Mutating a minibinder against a thioesterase domain-containing protein

The starting design was a minibinder of 94 residues, and the calculation could not place it with confidence anywhere on its target, a thioesterase domain-containing protein. All structures and effects on binding described here are a model's predictions, not measurements.

Target: MTITEQEVAEICVQTMLASDQAVRNLGLTVDQVAAGHVTVSMLVTENLLNGFGTCHGGYIFTLADCAFAFACNSRNQMTVGQHCSITYVNPARRNDRLTAVAKEISQQGRSGLYDVRISNQDGLIVAEFRGHSRIFGGQLASHVDWA

Starting binder: SLEPYRRKRYRVIAQAPDGELEALGDDVSFDEAAALVRRRARELGLDLPAGAPPGDPASSVGFRVNPRRPRRPDSLRLFDWRTNEEFPVPAADD

This is the structural model for those sequences.
């Protein structure tokens, strides 16, 4: 019998979540999982604010980077980020719920390209992120340390 | 009691020590899922645990093998990949 692409994606993301302390510490939520397509959300709490009262860009980057990492590892091939860039479009404010949607744009051999759009609860674009990934080789589960 | 788990149907997926994913069963009972897991573990040379009854399983379960310690009794867990819940493989009935 054949495992489905969706089952692979869900198992891979759950495997990563089992040991991901950054996701736990920030209270990130994985809202949707598919192969090469993952949605993660974050509540902007007071602890995430900069001196101007908006969400620190580093936390927005971390949210995007997590969605990117889940998407590029969703096919059971151990994959790491090589280069990431972000453009901040609009500020995020206390109590905003930010949603990062990561989508695979291209996978050429071991080199992958992913876009992550970060928006708030009203659909306002907060940031655009692009991640360049590299497949290391081996299956994802053989590299994850069990807690 | 295992009664709630025995009333459900399961999709069984193995996550082997090398990370390979394999579907072992579809639309099977809990006891059939456990038997499939035990058989595959023996085929892979893994030690079989004496397990306690699992927690509240979902409609789909898998097992995971600790790649660092693949032959230890605690290396096999039934795993609900949707809820991130793990539970030991139930002991075989006589």
């Amino acid at each position: 019998m054949t495992i489905t692409e969706q089952e692979v994606a869900e198992i891979c993301v759950q495997t990563m979540l089992a040991s991901d302390q950054a996701v736990r510490n920030l209270g990130l939520t994985v809202d949707q999982v598919a192969a090469g397509h993952v949605t993660v959300s974050m509540l902007v709490t007071e602890n995430l604010l900069n001196g101007f009262g908006t969400c620190h860009g580093g936390y927005i980057f971390t949210l995007a980077d997590c969605a990117f990492a889940f998407a590029c590892n969703s096919r059971n091939q151990m994959t790491v980020g090589q280069h990431c860039s972000i453009t901040y479009v609009n500020p995020a404010r206390r109590n905003d719920r930010l949603t990062a949607v990561a989508k695979e744009i291209s996978q050429q051999g071991r080199s992958g390209l992913y876009d992550v759009r970060i928006s708030n609860q009203d659909g306002l674009i907060v940031a655009e992120f692009r991640g360049h990934s590299r497949i290391f080789g081996g299956q994802l589960a053989s590299h994850v340390d069990w807690a | 009691s295992l009664e709630p788990y025995r009333r459900k149907r399961y999709r069984v997926i193995a996550q082997a020590p090398d990370g390979e994913l394999e579907a072992l069963g579809d639309d099977v009972s809990f006891d059939e899922a456990a038997a499939l897991v035990r058989r595959r573990a023996r085929e892979l040379g893994l030690d079989l645990p004496a397990g306690a009854p699992p927690g509240d399983p979902a409609s789909s379960v898998g097992f995971r093998v600790n790649p660092r310690r693949p032959r230890r009794p605690d290396s096999l867990r039934l795993f609900d990949w949707r809820t991130n819940e793990e539970f030991p493989v139930p002991a075989a009935d006589d």

Mutations were always made in the binder, and each mutant was compared with the template, the best design up to that point.

Asp26Ile + Arg82Leu was disfavored by the calculation. Trading charges in strand 2 and a loop for hydrophobic side chains left the binder without a reliable position, so no contacts could explain the result.

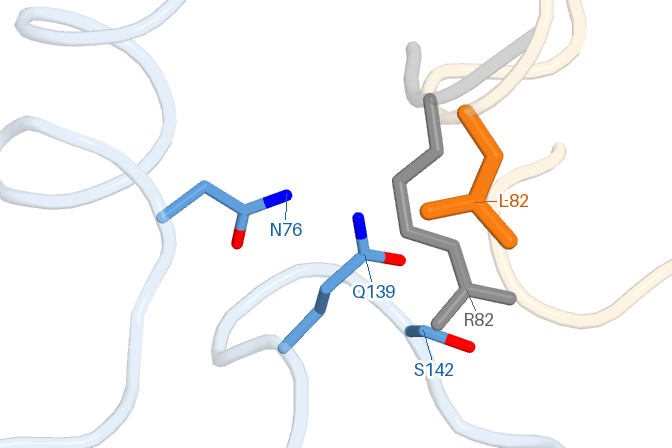
Arg82Leu near target Asn76, Gln139 and Ser142, with the old binder laid onto the new pose (old side chain gray, new one orange, target residues blue). Dashes in these pictures mark polar contacts in a single prediction; the text follows the consensus of the predictions, so the two can differ.

Arg11Gln + Arg64Trp was predicted to be damaging. It removed positive charges from strands 1 and 4, and the placement remained uncertain.

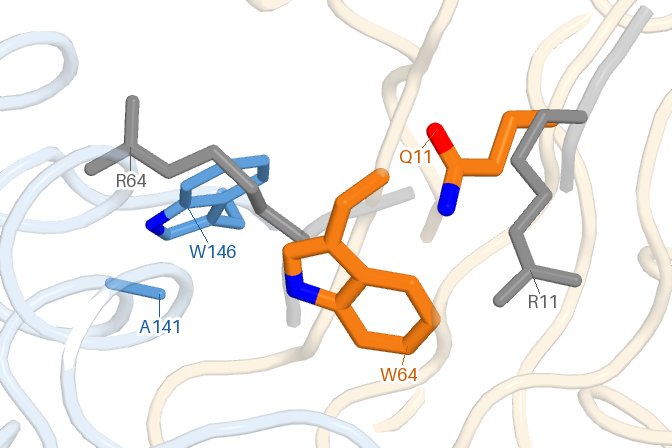
Arg11Gln + Arg64Trp near target Ala141 and Trp146, with the old binder laid onto the new pose.

Gln15Glu + Leu21Arg was also disfavored. Adding charges to strands 1 and 2 produced no interface that could be interpreted.

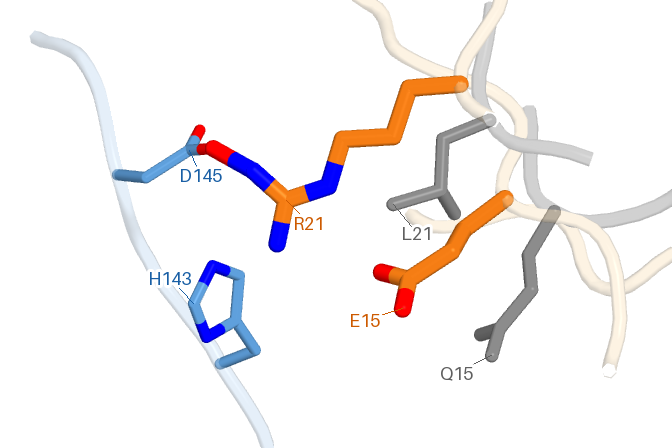
Gln15Glu + Leu21Arg near target His143 and Asp145, with the old binder laid onto the new pose.

Pro53Phe + Asn84Arg was predicted to be advantageous and became the template. The binder now had a defined position. Arg84, in strand 6, lay against target Val30 and hydrogen-bonded to its backbone, as a long side chain with a polar tip can. Phe53 made no consistent contact, although replacing proline might have steadied strand 3. Neither mutation could be credited alone.

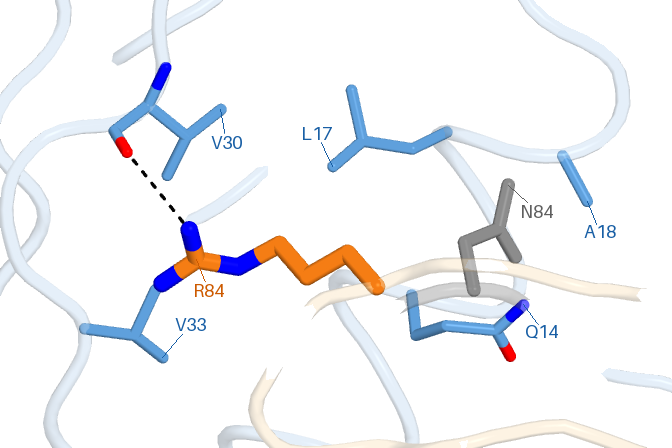
Asn84Arg with target Gln14, Leu17, Ala18, Val30 and Val33.

Ile13Val + Asp18Asn was disfavored by the calculation. In strand 1, Ile13 had rested on target Ile3, Glu7 and Ile11, while loop residue Asp18 only grazed Gln139 and Ser142. The mutant had no dependable placement, perhaps because the shorter valine filled that largely hydrophobic patch less well.

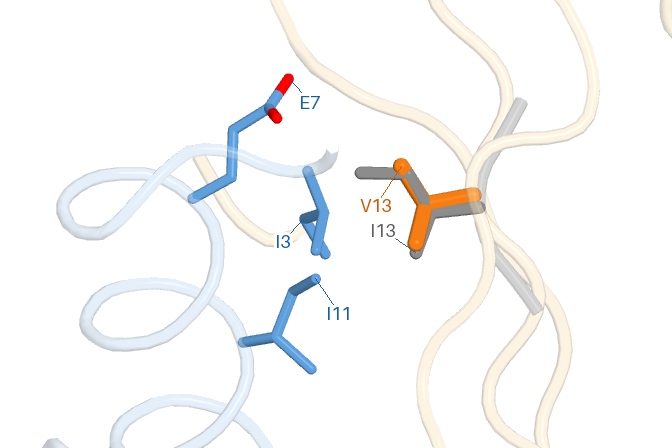
Ile13Val with target Ile3, Glu7 and Ile11.

Gly19Trp + Asp26Ser + Asn66Val was predicted to be severely damaging. Gly19, in strand 2, had made a backbone hydrogen bond to target Asn76, Asp26 had touched Met1, and Asn66 had lain against Trp146. The binder lost its defined position, possibly because an indole could not fit where glycine had approached so closely.

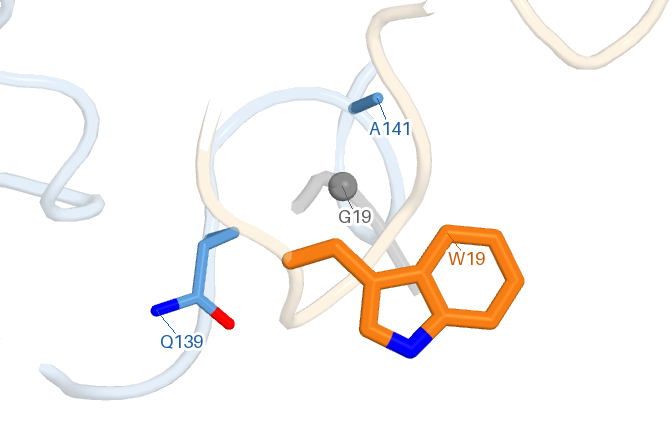
Gly19Trp laid onto the template's pose, near target Gln139 and Ala141.

The calculation strongly disfavored Asp26Asn + Pro67Phe + Ser75Pro. Besides the contact of Asp26 with target Met1, loop residue Pro67 had packed against Trp146 and Ser75 had brushed it. No clear pose survived. Removing one proline and adding another may have reshaped the loop.

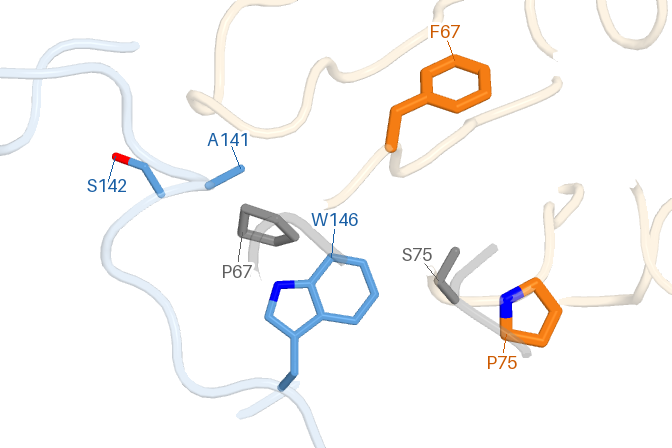
Pro67Phe + Ser75Pro laid onto the template's pose, near target Ala141, Ser142 and Trp146.

Val65Ala + Phe79Leu + Glu85Pro was predicted to be very damaging. Phe79, in strand 5, had covered target Ile11 and Gln14, whereas Val65 only skimmed Trp146 and Glu85 had no lasting contact. Either the lost aromatic ring or a proline in strand 6 could explain why the placement became uncertain.

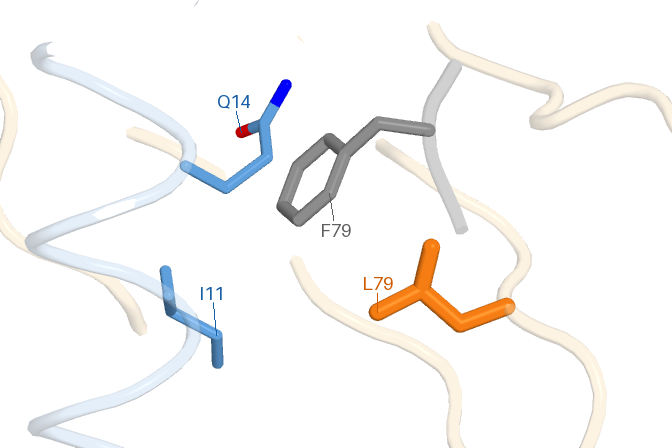
Phe79Leu laid onto the template's pose, near target Ile11 and Gln14.

Leu24Phe + Pro67Leu + Glu86Asp was heavily disfavored and could not be placed reliably. Leu24 had lightly touched target Met1, and Glu86 had just reached Gln14 and Ala18. The firmest contact at stake was again Pro67 on Trp146, though neither proline replacement was tested alone.

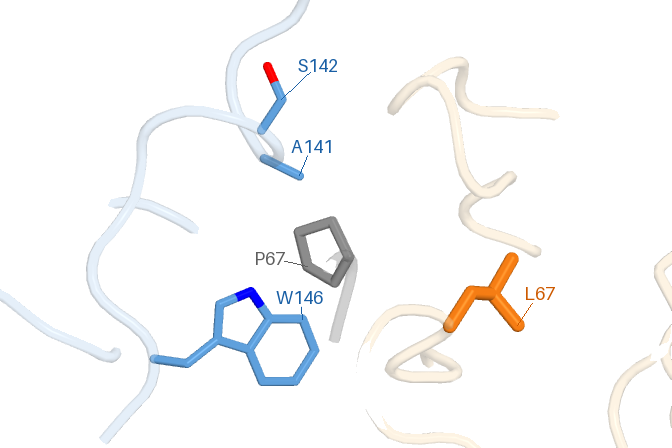
Pro67Leu laid onto the template's pose, near target Ala141, Ser142 and Trp146.

For Leu21Lys + Ala23Met + Arg64Met, the predicted damage was large. Leu21 had nestled among target Ile3, Val8, Ile11 and Asn76, with Ala23 on Met1 and Arg64 on Trp146. The pose dissolved, plausibly because lysine brought a charge into mostly hydrophobic surroundings.

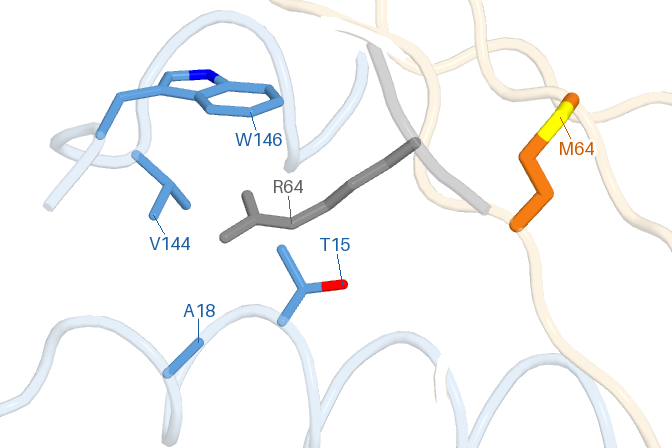
Arg64Met laid onto the template's pose, near target Thr15, Ala18, Val144 and Trp146.

Arg11Tyr + Gly19Tyr was strongly disfavored, again leaving no trustworthy pose. Arg11 had formed a salt bridge with target Glu7 and a hydrogen bond to the Thr2 backbone. Tyrosine could not supply that charge, and a bulky ring once more replaced the binder's glycine beside target Asn76.

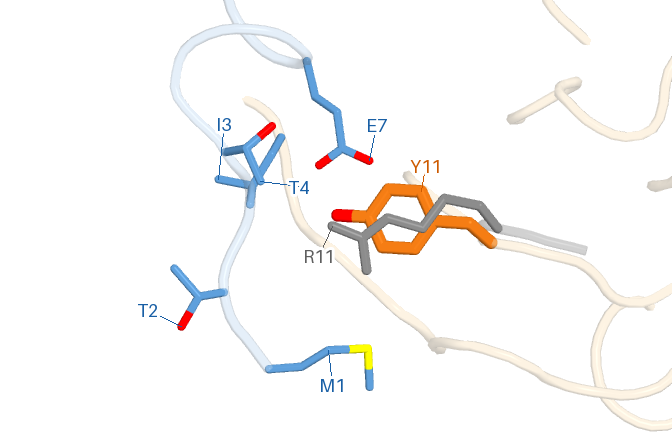
Arg11Tyr laid onto the template's pose, near target Met1, Thr2, Ile3, Thr4 and Glu7.

Gln15Phe + Gly51Val + Asn66Asp was predicted to be highly advantageous and became the template. In strand 1, Gln15 had hydrogen-bonded to target Thr15 and touched Ala141. Phe15 gave up that bond but packed against Ile11, Thr15, Ala141 and Trp146. In strand 3, Val51 reached Ile11 and Gln14 where glycine had made no stable contact, while Asp66 lost the asparagine's contact with Trp146.

The binder also shifted. Its Arg11 met target Met1, Pro49 met Trp146 and Phe53 met Glu7, while Ile13 left Ile11, Leu21 left Asn76 and Arg64 left Trp146. Broader hydrophobic coverage of the target helix probably helped, but the individual contributions could not be separated.

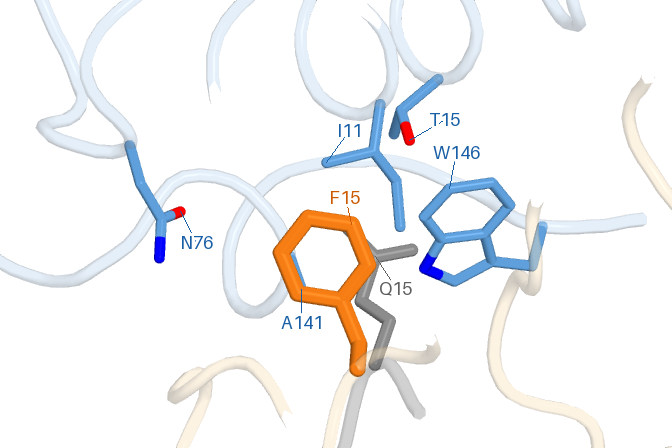
Gln15Phe with target Ile11, Thr15, Asn76, Ala141 and Trp146.

Ala58Ile + Val61Ile was predicted to be severely damaging. Loop residue Ala58 had grazed target Glu10, and isoleucine lay against Asp31 instead. Position 61, in strand 4, only skimmed Gln14 with either side chain. Binder Ile13 and Phe53 gained packing on target Ile11, and Arg64 on Trp146, but Arg11 left Met1 and the hydrogen bonds from Ser60 to Glu10 and from the Gly62 backbone to Gln14 disappeared. The added packing apparently did not make up for those losses.

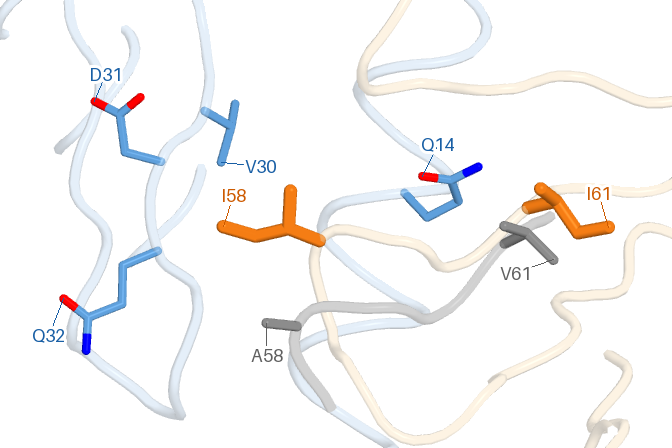
Ala58Ile + Val61Ile with target Gln14, Val30, Asp31 and Gln32.

Gly62Leu + Arg69Asp was favored by the calculation and became the template. Leu62 kept the backbone hydrogen bond to target Gln14 and added side-chain packing against it, so this glycine site evidently had room to spare. Nearby, binder Arg64 settled on target Ala18 and hydrogen-bonded to its backbone and to Ser19, although Arg84 lost a bond to the Gly27 backbone. Loop position 69 made no persistent contact before or after, which made leucine the likelier contributor without proving it.

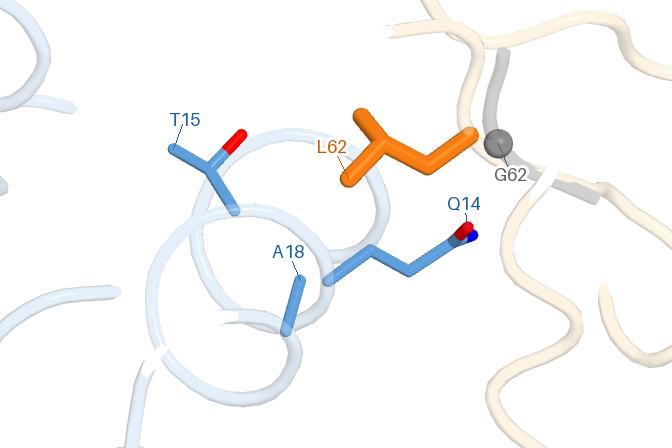
Gly62Leu with target Gln14, Thr15 and Ala18.

Ala14Val + Phe79Arg was strongly disfavored. Binder Ala14 had brushed target Ile11, and valine lost that touch. Phe79, by now resting on Leu17 and Ala18, gave way to an arginine that scarcely reached Trp146 and Ala147. The binder moved, bringing Ile13 onto target Ile11, Ala23 onto Ile3 and Pro57 onto Glu10, but pulling Leu21 off Ile3 and Val51 off Ile11 and Gln14. A charged side chain was presumably a poor substitute on that nonpolar patch.

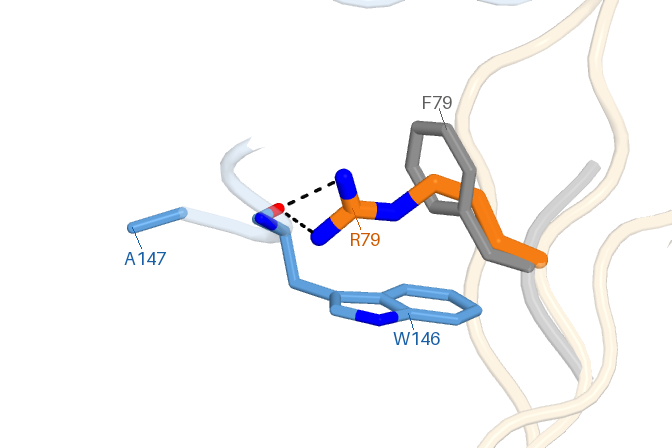
Phe79Arg near target Trp146 and Ala147, with the old binder laid onto the new pose.

The best design overall therefore carried Gln15Phe + Gly51Val + Pro53Phe + Gly62Leu + Asn66Asp + Arg69Asp + Asn84Arg. The calculation greatly favored it over the start and placed it confidently.

Final binder: SLEPYRRKRYRVIAFAPDGELEALGDDVSFDEAAALVRRRARELGLDLPAVAFPGDPASSVLFRVDPRDPRRPDSLRLFDWRTREEFPVPAADD

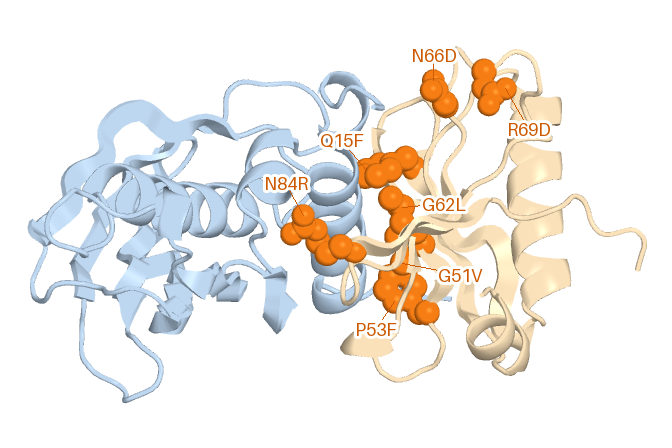
The final complex, with the target pale blue, the binder pale orange and side chains that differ from the start shown as orange spheres.

For this target, the predictions favored hydrophobic side chains along the helix near its N terminus. Binder Ile13 and Leu21 covered target Ile3, while Phe15, Leu21 and Val51 surrounded Ile11. Phe53 lay against Glu7 and Glu10, Leu62 against Gln14, Phe79 against Leu17 and Ala18, and Trp81 against Gln14, Val30, Asp31 and Val33.

Around that packing, the favored design used polar partners. Binder Arg11 paired with target Glu7, Ser60 with Glu10 and Gln14, Arg64 with Ala18 and Ser19, Glu20 with Gln139, and Arg84 with the Leu28 backbone. The backbones of Gly19 and Leu62 bonded to target Asn76 and Gln14, respectively.

Although every mutation was tested in combination, the predictions argued against charges at binder positions 21 and 79, smaller side chains at 13 and 79, bulky rings at 19, replacing Arg11 or Pro67, and adding bulk at 58 and 61 at the cost of neighboring hydrogen bonds.